Antibody mutations against a DUF6894 domain-containing protein

A glutamate at the end of an acidic run of loop residues sits at the centre of this site, beside a hydrophobic patch formed by a strand and a helix. The target is a DUF6894 domain-containing protein from Alphaproteobacteria, and the binder is an antibody Fv.

Target sequence: MNRFYFHIVDGQFVRDEEGQEFPGLEEAKAEAIAAARSIMREAIWAGRLPLNEGIQITDGNGTVLMTVPFRDAITIEE

Starting design: VH: QVQLVQSGAEVKKPGASVKVSCKASGYDFKKKAIHWVRQAPGQGLEWMGYIKIIFGIQKYNEKFKGKATMTSDTSASTAYMELSSLRSDDTAVYYCARRGSGGYYFAYWGQGTTVTVSS VL: DIVMTQSPSTLSASVGDRVTITCKASQSIDDDLAWYQQKPGKAPKLLISDASTLQSGVPSRFSGSGSGTEFTLTISSLQPDDFATYFCQQYDSTPYTFGQGTKLEIK

Predicted complex (target, then binder):
Amino acid sequence: MNRFYFHIVDGQFVRDEEGQEFPGLEEAKAEAIAAARSIMREAIWAGRLPLNEGIQITDGNGTVLMTVPFRDAITIEE
Amino acid sequence: QVQLVQSGAEVKKPGASVKVSCKASGYDFKKKAIHWVRQAPGQGLEWMGYIKIIFGIQKYNEKFKGKATMTSDTSASTAYMELSSLRSDDTAVYYCARRGSGGYYFAYWGQGTTVTVSS
Amino acid sequence: DIVMTQSPSTLSASVGDRVTITCKASQSIDDDLAWYQQKPGKAPKLLISDASTLQSGVPSRFSGSGSGTEFTLTISSLQPDDFATYFCQQYDSTPYTFGQGTKLEIK
Repeated sequence: MNRFYFHIVDGQFVRDEEGQEFPGLEEAKAEAIAAARSIMREAIWAGRLPLNEGIQITDGNGTVLMTVPFRDAITIEE
Repeated sequence: QVQLVQSGAEVKKPGASVKVSCKASGYDFKKKAIHWVRQAPGQGLEWMGYIKIIFGIQKYNEKFKGKATMTSDTSASTAYMELSSLRSDDTAVYYCARRGSGGYYFAYWGQGTTVTVSS
Repeated sequence: DIVMTQSPSTLSASVGDRVTITCKASQSIDDDLAWYQQKPGKAPKLLISDASTLQSGVPSRFSGSGSGTEFTLTISSLQPDDFATYFCQQYDSTPYTFGQGTKLEIK
């Protein structure tokens, strides 16, 4: 189990100080997708959709492991 | 100054539910998770989980999955924990808590909410 | 889950005594350990973080030591205000877990 940190980036920067433990990066990515969807759900209720933002996943040393753009967490149908 | 103020004591019958509130002040509410900890009478402390306010995402201790539901209302700077299908062994004091800087130790605690479940 | 075991469960002592409370973890938690004081009807109060870091406003007679699996809380000269229950807590991994508590009573 390793601790991963999920920061909001590419709009406003919000640092995740809590982190969360997962067996590996694949499980952490699934959590980042869920976090992005949750943030977009709340933003939609306020009349916004912040597609330019993303979730940056780091380890405890601040090393960037992956960034999940909000647009990659959803499918937009027109 | 960081302050966590909880709702008052509750007495419930088995099978009911209860919703405990935790109103935060003295910091930017959305930027810190709210943790919940229970203490049964004469017993130690049990970590129940947290809600990351800004993400709207919870981590539950497996023991409390399906029993506890953690939510928040950012506009009211208030976190909530609902306990469902109450049983007598849910009788406890329930604390909300917030970490300090550095690690996942709890520098700030609410005053506690006593929930009593009796038939 | 990481099991935290405190000893003793109850400790009787007099004002001025030096007391030591031990906390053992079921696996290494490095220095990710906190100590709390709790008085009846009150929330826990954080005393020590990272095994040995004294929190602001906590008297210097409190100290912590240890790493890995064994940790101690020491009160060098007991005062009347120190009679309470003490808990250790690990925060190395979830679920975060607490020791069962040590009740420090006046002799």

That glutamate is Glu18. Binder residues are marked HC (heavy chain) or LC (light chain) and numbered sequentially along each chain; unmarked residues are the target's. All structures and binding changes here are computed predictions, not measurements.

1. Problem: What is the expected effect of HC Lys52Glu/Ile54Val/Tyr104Arg? Solution: Binding is expected to fall far below that of the start, which remains the running best. HC Lys52, in CDR-H2, forms a salt bridge with Asp16, while HC Ile54 rests on Ile8 and Val14, and HC Tyr104 on Arg3. The mutant cannot be placed reliably. A glutamate facing the acidic loop may be repelled, though no mutation is isolated.

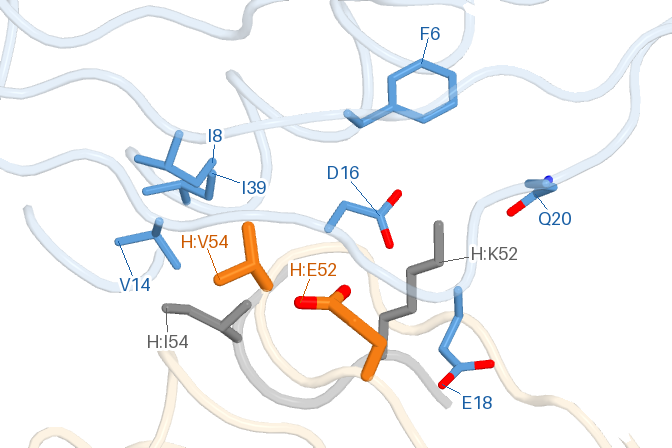
HC Ile54Val and Lys52Glu near target Ile8, Val14, Asp16 and Glu18, with old side chains gray, new ones orange and target residues blue. In every panel, a dashed line is a polar contact in that particular model; only those that persist from model to model count as bonds in the text.

2. Problem: What would HC Lys32Tyr do to binding strength, if anything? Solution: It is predicted to weaken it, so the lysine stays. HC Lys32, in CDR-H1, pairs with Glu17. The tyrosine's placement is uncertain, but a neutral ring cannot form that salt bridge, which probably explains the loss.

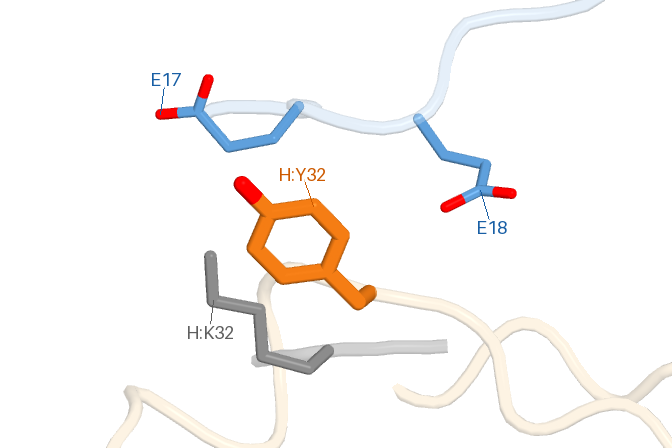
HC Lys32Tyr beside target Glu17 and Glu18.

3. Problem: Is the HC Ile57Arg mutant a poorer or better binder than the running best? Solution: It is a better one in the prediction, and becomes the running best. In CDR-H2, the isoleucine lies against Ala34 and Ala35 of the target helix. Arginine keeps the Ala34 contact and reaches Glu31 for a salt bridge, apparently outweighing the loss of contact between HC Ile54 and Val14.

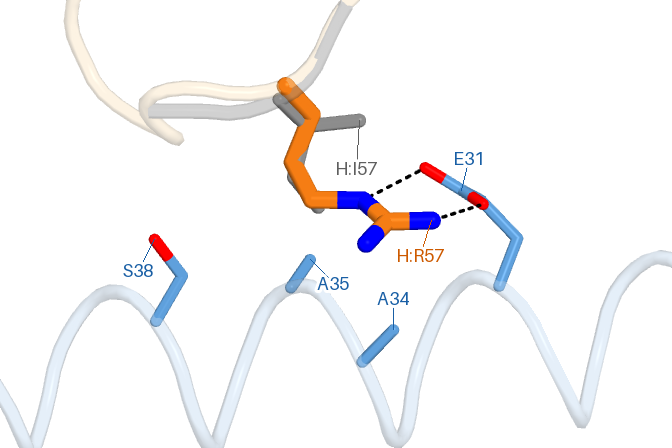
HC Ile57Arg with target Glu31, Ala34, Ala35 and Ser38.

4. Problem: Any binding penalty or bonus from HC Arg57Asn? Solution: A large penalty is predicted, and arginine stays. No dependable bound structure emerges. Losing the Glu31 bridge is unlikely to be the whole reason, since isoleucine also lacks it; short, polar asparagine may also cover Ala34 poorly.

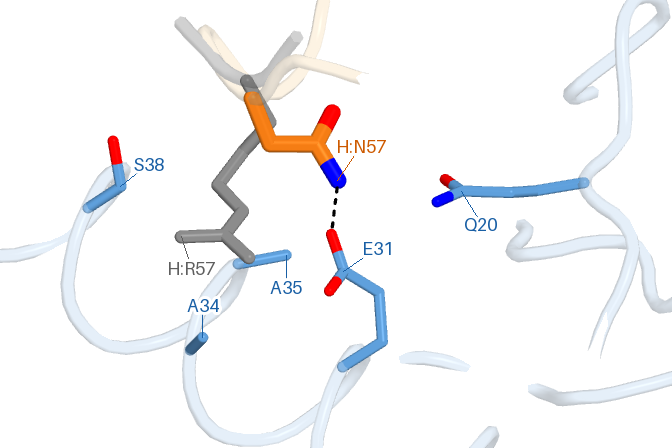
HC Arg57Asn with target Gln20, Glu31, Ala34 and Ala35.

5. Problem: What happens to binding with HC Lys32His/Ala33Lys/Lys52Gln? Solution: Computed binding decreases sharply, and the mutant is dropped. The original lysines bridge to Glu17 and Asp16, and HC Ala33 fits against Glu18. The new geometry is unresolved, so lost charge pairs and crowding at Glu18 are only possible causes.

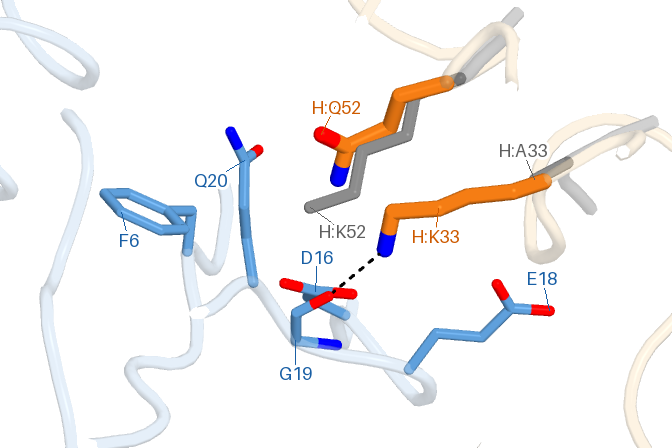
HC Ala33Lys and Lys52Gln near target Asp16, Glu18 and Gly19.

6. Problem: Does HC Lys52Leu/Tyr104Phe with LC Thr94Ser gain or lose affinity? Solution: It loses a great deal of predicted affinity and is set aside. Leucine lacks the charge that pairs with Asp16. Phenylalanine lacks the hydroxyl of HC Tyr104, a residue that hydrogen-bonds to the backbone from Glu17 to Gly19. Serine might preserve LC Thr94's bonds to Glu21, but there is no trustworthy structure to check.

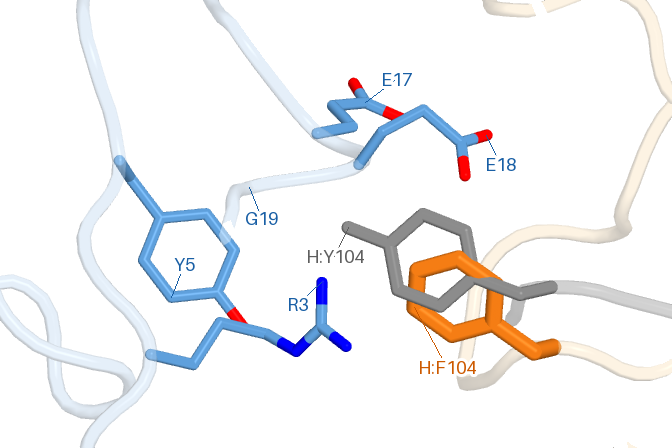
HC Tyr104Phe among target Arg3, Tyr5, Glu17, Glu18 and Gly19.

7. Problem: What effect is expected from HC Phe55Gly/Arg57Lys/Arg99Gly? Solution: Greatly diminished binding is expected, so the running best stands. HC Phe55 fills the hydrophobic patch around Phe6, Ile8 and Ala35, and HC Arg99, in CDR-H3, bridges to Glu17 and Glu18. The mutant finds no convincing fit. Glycines remove both side chains and may loosen the loops, even if lysine can still pair with Glu31.

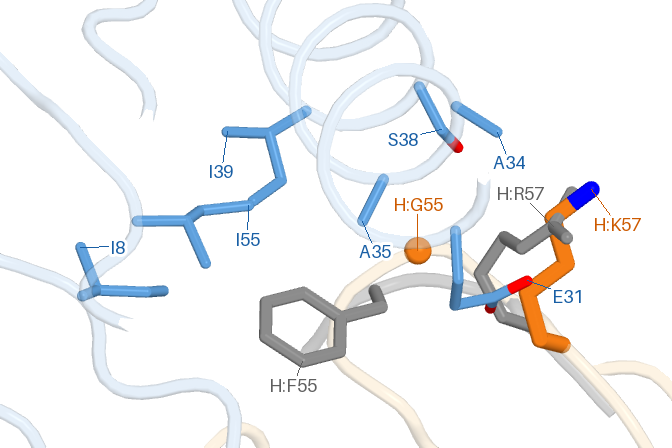
HC Phe55Gly and Arg57Lys with target Ile8, Glu31, Ala35 and Ile39.

8. Problem: What would HC Lys32Arg/Ala33His/Phe55Ile do to binding? Solution: It is predicted to weaken it, and is not kept. Arginine retains the Glu17 bridge, HC Lys31 adds another, and histidine hydrogen-bonds to Gly19. However, isoleucine loses the phenylalanine's contacts with target Ser38, Ile39 and Ile55, while HC His35 loses its bond to Glu18 and HC Lys52 its bonds to Asp16 and Gly19. The losses seem to outweigh the gains.

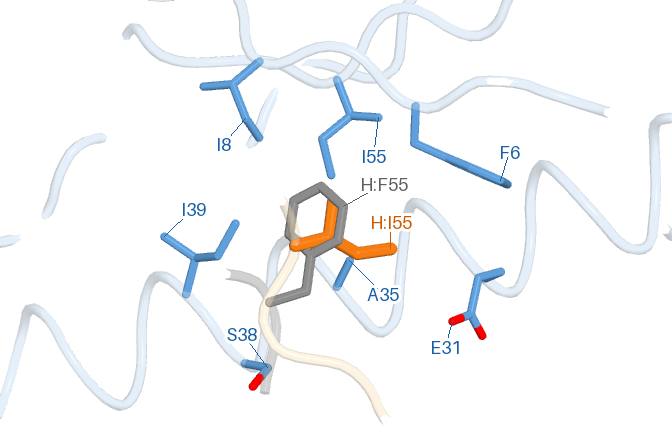
HC Phe55Ile with target Phe6, Ile8, Ala35, Ile39 and Ile55.

9. Problem: Is the LC Ser93Lys mutant a poorer or better binder than the running best? Solution: It is modelled as about equivalent, and serine stays. This CDR-L3 serine only grazes Arg3 and Glu21, and lysine merely brushes Glu21 without forming a salt bridge. Elsewhere, small packing gains accompany a lost backbone hydrogen bond from LC Thr94 to Glu21.

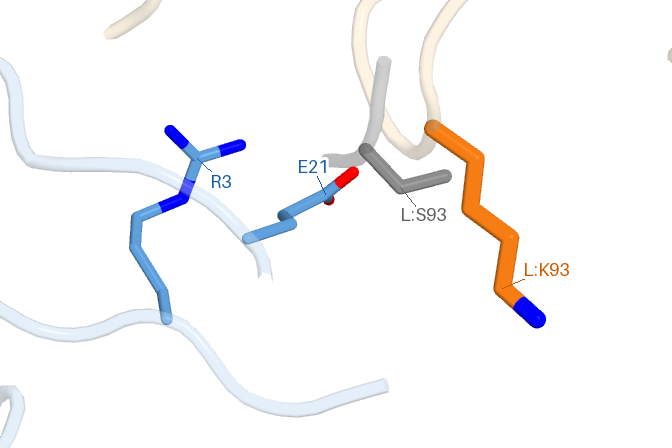
LC Ser93Lys near target Arg3 and Glu21.

10. Problem: Any penalty or bonus from HC His35Leu/Arg57His with LC Asp92Ala? Solution: A heavy penalty is computed, and nothing carries forward. The binding mode is uncertain, but leucine cannot reproduce HC His35's hydrogen bond to Glu18, and a mostly neutral histidine is a doubtful partner for Glu31. LC Asp92 only skims Arg3 and Glu21, making it a less likely cause.

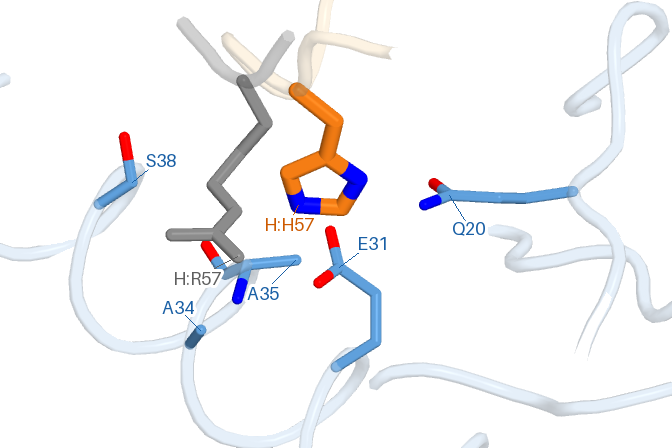
HC Arg57His, laid onto the earlier design's pose, near target Glu31 and Ala34.

11. Problem: What happens to binding with HC Tyr50Val/Lys52Gln/Arg99Ile? Solution: Predicted binding decreases steeply, leaving the running best unchanged. HC Tyr50 hydrogen-bonds to the Gly19 backbone, and the lysine and arginine form salt bridges along Asp16 to Glu18. The mutant has no well-defined placement, plausibly because so much polar chemistry goes at once.

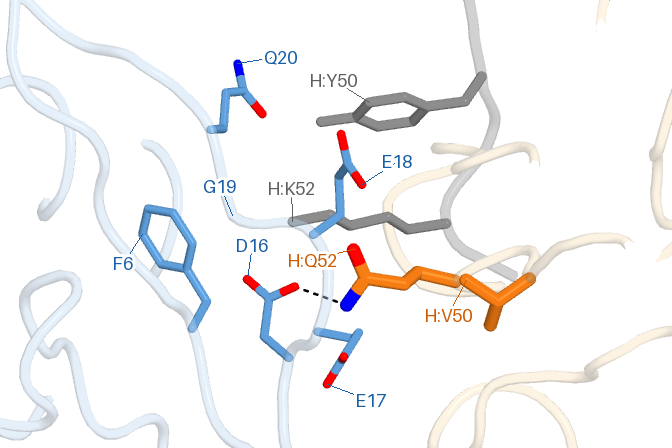
HC Lys52Gln and Tyr50Val with target Asp16, Glu17, Glu18 and Gly19.

12. Problem: Does HC Lys32Arg/Lys52His/Lys59Ser gain or lose affinity? Solution: It loses modelled affinity and is dropped. Arginine keeps the Glu17 bridge, and HC Lys59 has only a faint touch on Gln20 to lose. Histidine trades the Asp16 salt bridge for a hydrogen bond and gives up Glu18 and Gly19, a likely cost. HC Arg99 also leaves Glu17, and HC Phe55 loses its backbone bond to Ser38.

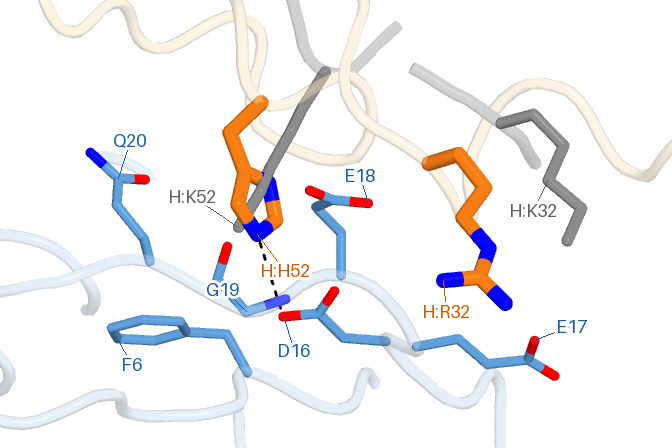
HC Lys52His and Lys32Arg beside target Asp16, Glu17 and Glu18.

13. Problem: What is the expected effect of HC Phe55Met/Tyr104Lys with LC Thr94His? Solution: Binding is expected to be greatly enhanced, making this the running best. Flexible, hydrophobic methionine keeps Phe6, Ile8, Ala35 and the backbone bond to Ser38. Lysine gives up the tyrosine's hydrogen bonds and sits near the like-charged Arg3, while histidine loses the threonine's bonds to Glu21. Elsewhere, CDR-H2 gains packing against Val14, Asp16 and Glu18, but the contacts do not explain so large an improvement.

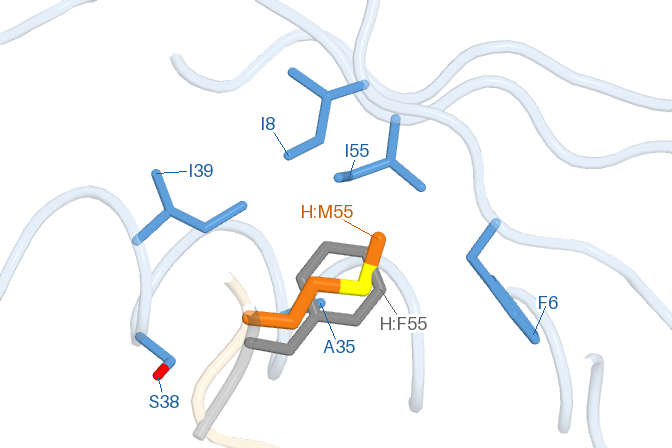
HC Phe55Met with target Phe6, Ile8, Ala35 and Ser38.

14. Problem: What would HC Tyr50Gln/Arg57Asn with LC Tyr96Trp do to binding? Solution: It is predicted to weaken it severely, so the running best holds. HC Tyr50 engages Glu18 and Gly19, HC Arg57 engages Glu31, Ala34 and Ala35, and LC Tyr96 lightly meets Arg3 and Glu18. The mutant's own contacts cannot be assigned. HC Arg57Asn, already costly alone, may suffice as an explanation.

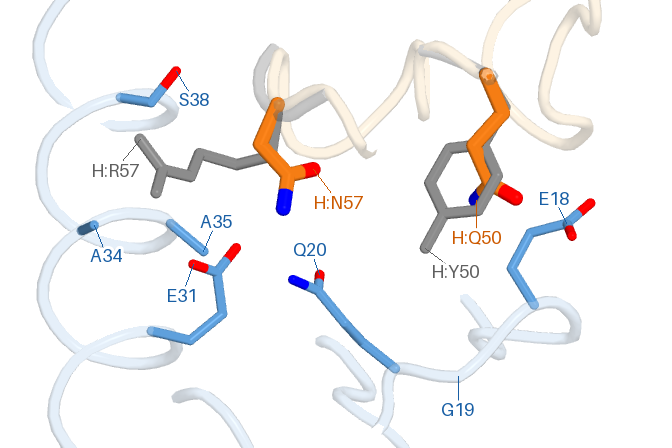
HC Arg57Asn and Tyr50Gln, laid onto the earlier design's pose, with target Glu18, Gly19, Glu31 and Ala34.

15. Problem: Is HC Arg99Leu/Lys104Arg with LC His94Thr a poorer or better binder than the running best? Solution: It is predicted to be better, and takes over. Leucine gives up a salt bridge to Glu18 but still lies against it. HC Arg104, though still near Arg3's positive charge, packs with Arg3 and Glu18 and hydrogen-bonds to Tyr5. LC Thr94 regains its bonds to Glu21, and LC Tyr96 now bonds to Glu18. Together these may repay the lost bridge.

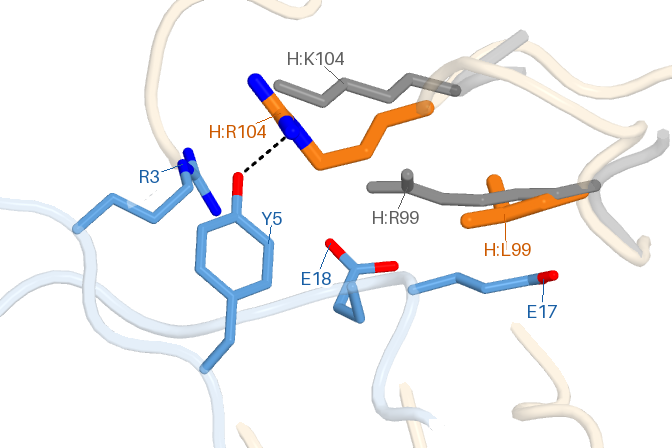
HC Lys104Arg and Arg99Leu among target Arg3, Tyr5, Glu17 and Glu18.

Mutant 15 is the overall best, with a confidently modelled interface and far better predicted binding than the start. Its net mutations are HC Phe55Met/Ile57Arg/Arg99Leu/Tyr104Arg.

Final design: VH: QVQLVQSGAEVKKPGASVKVSCKASGYDFKKKAIHWVRQAPGQGLEWMGYIKIIMGRQKYNEKFKGKATMTSDTSASTAYMELSSLRSDDTAVYYCARLGSGGRYFAYWGQGTTVTVSS VL: DIVMTQSPSTLSASVGDRVTITCKASQSIDDDLAWYQQKPGKAPKLLISDASTLQSGVPSRFSGSGSGTEFTLTISSLQPDDFATYFCQQYDSTPYTFGQGTKLEIK

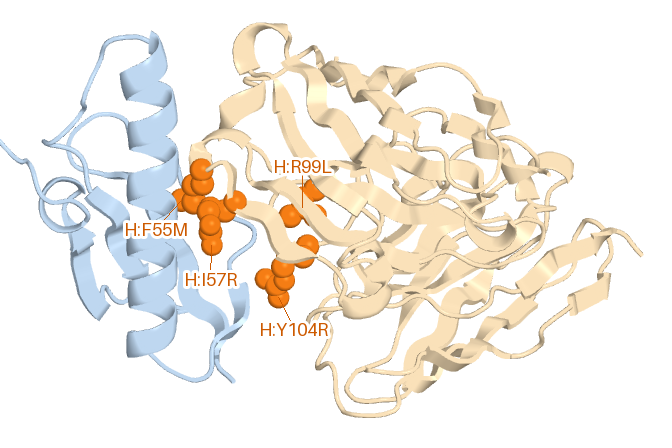
The final complex, with the target pale blue, the binder pale orange and side chains that differ from the start as orange spheres.

The predictions favor positive charges placed where they can pair: HC Lys32 with Glu17, HC Lys52 with Asp16, and HC Arg57 with Glu31. Single mutations support HC Lys32 and HC Arg57. Every mutant replacing HC Lys52 fares worse, though always with other mutations present. Around Glu18 and Gly19, the best design offers hydrogen bonds from HC His35, HC Tyr50 and LC Tyr96, with packing from HC Leu99 and HC Arg104, so a salt bridge to Glu18 appears dispensable. It also sets hydrophobic HC Ile54 and HC Met55 on the nonpolar patch, and LC Thr94 beside Glu21.

The predictions argue against tyrosine at HC 32 and short, polar asparagine at HC 57. Less directly, they advise against removing the charge at HC 52, putting glycine at HC 55 and HC 99, or stripping several polar partners from the acidic loop at once.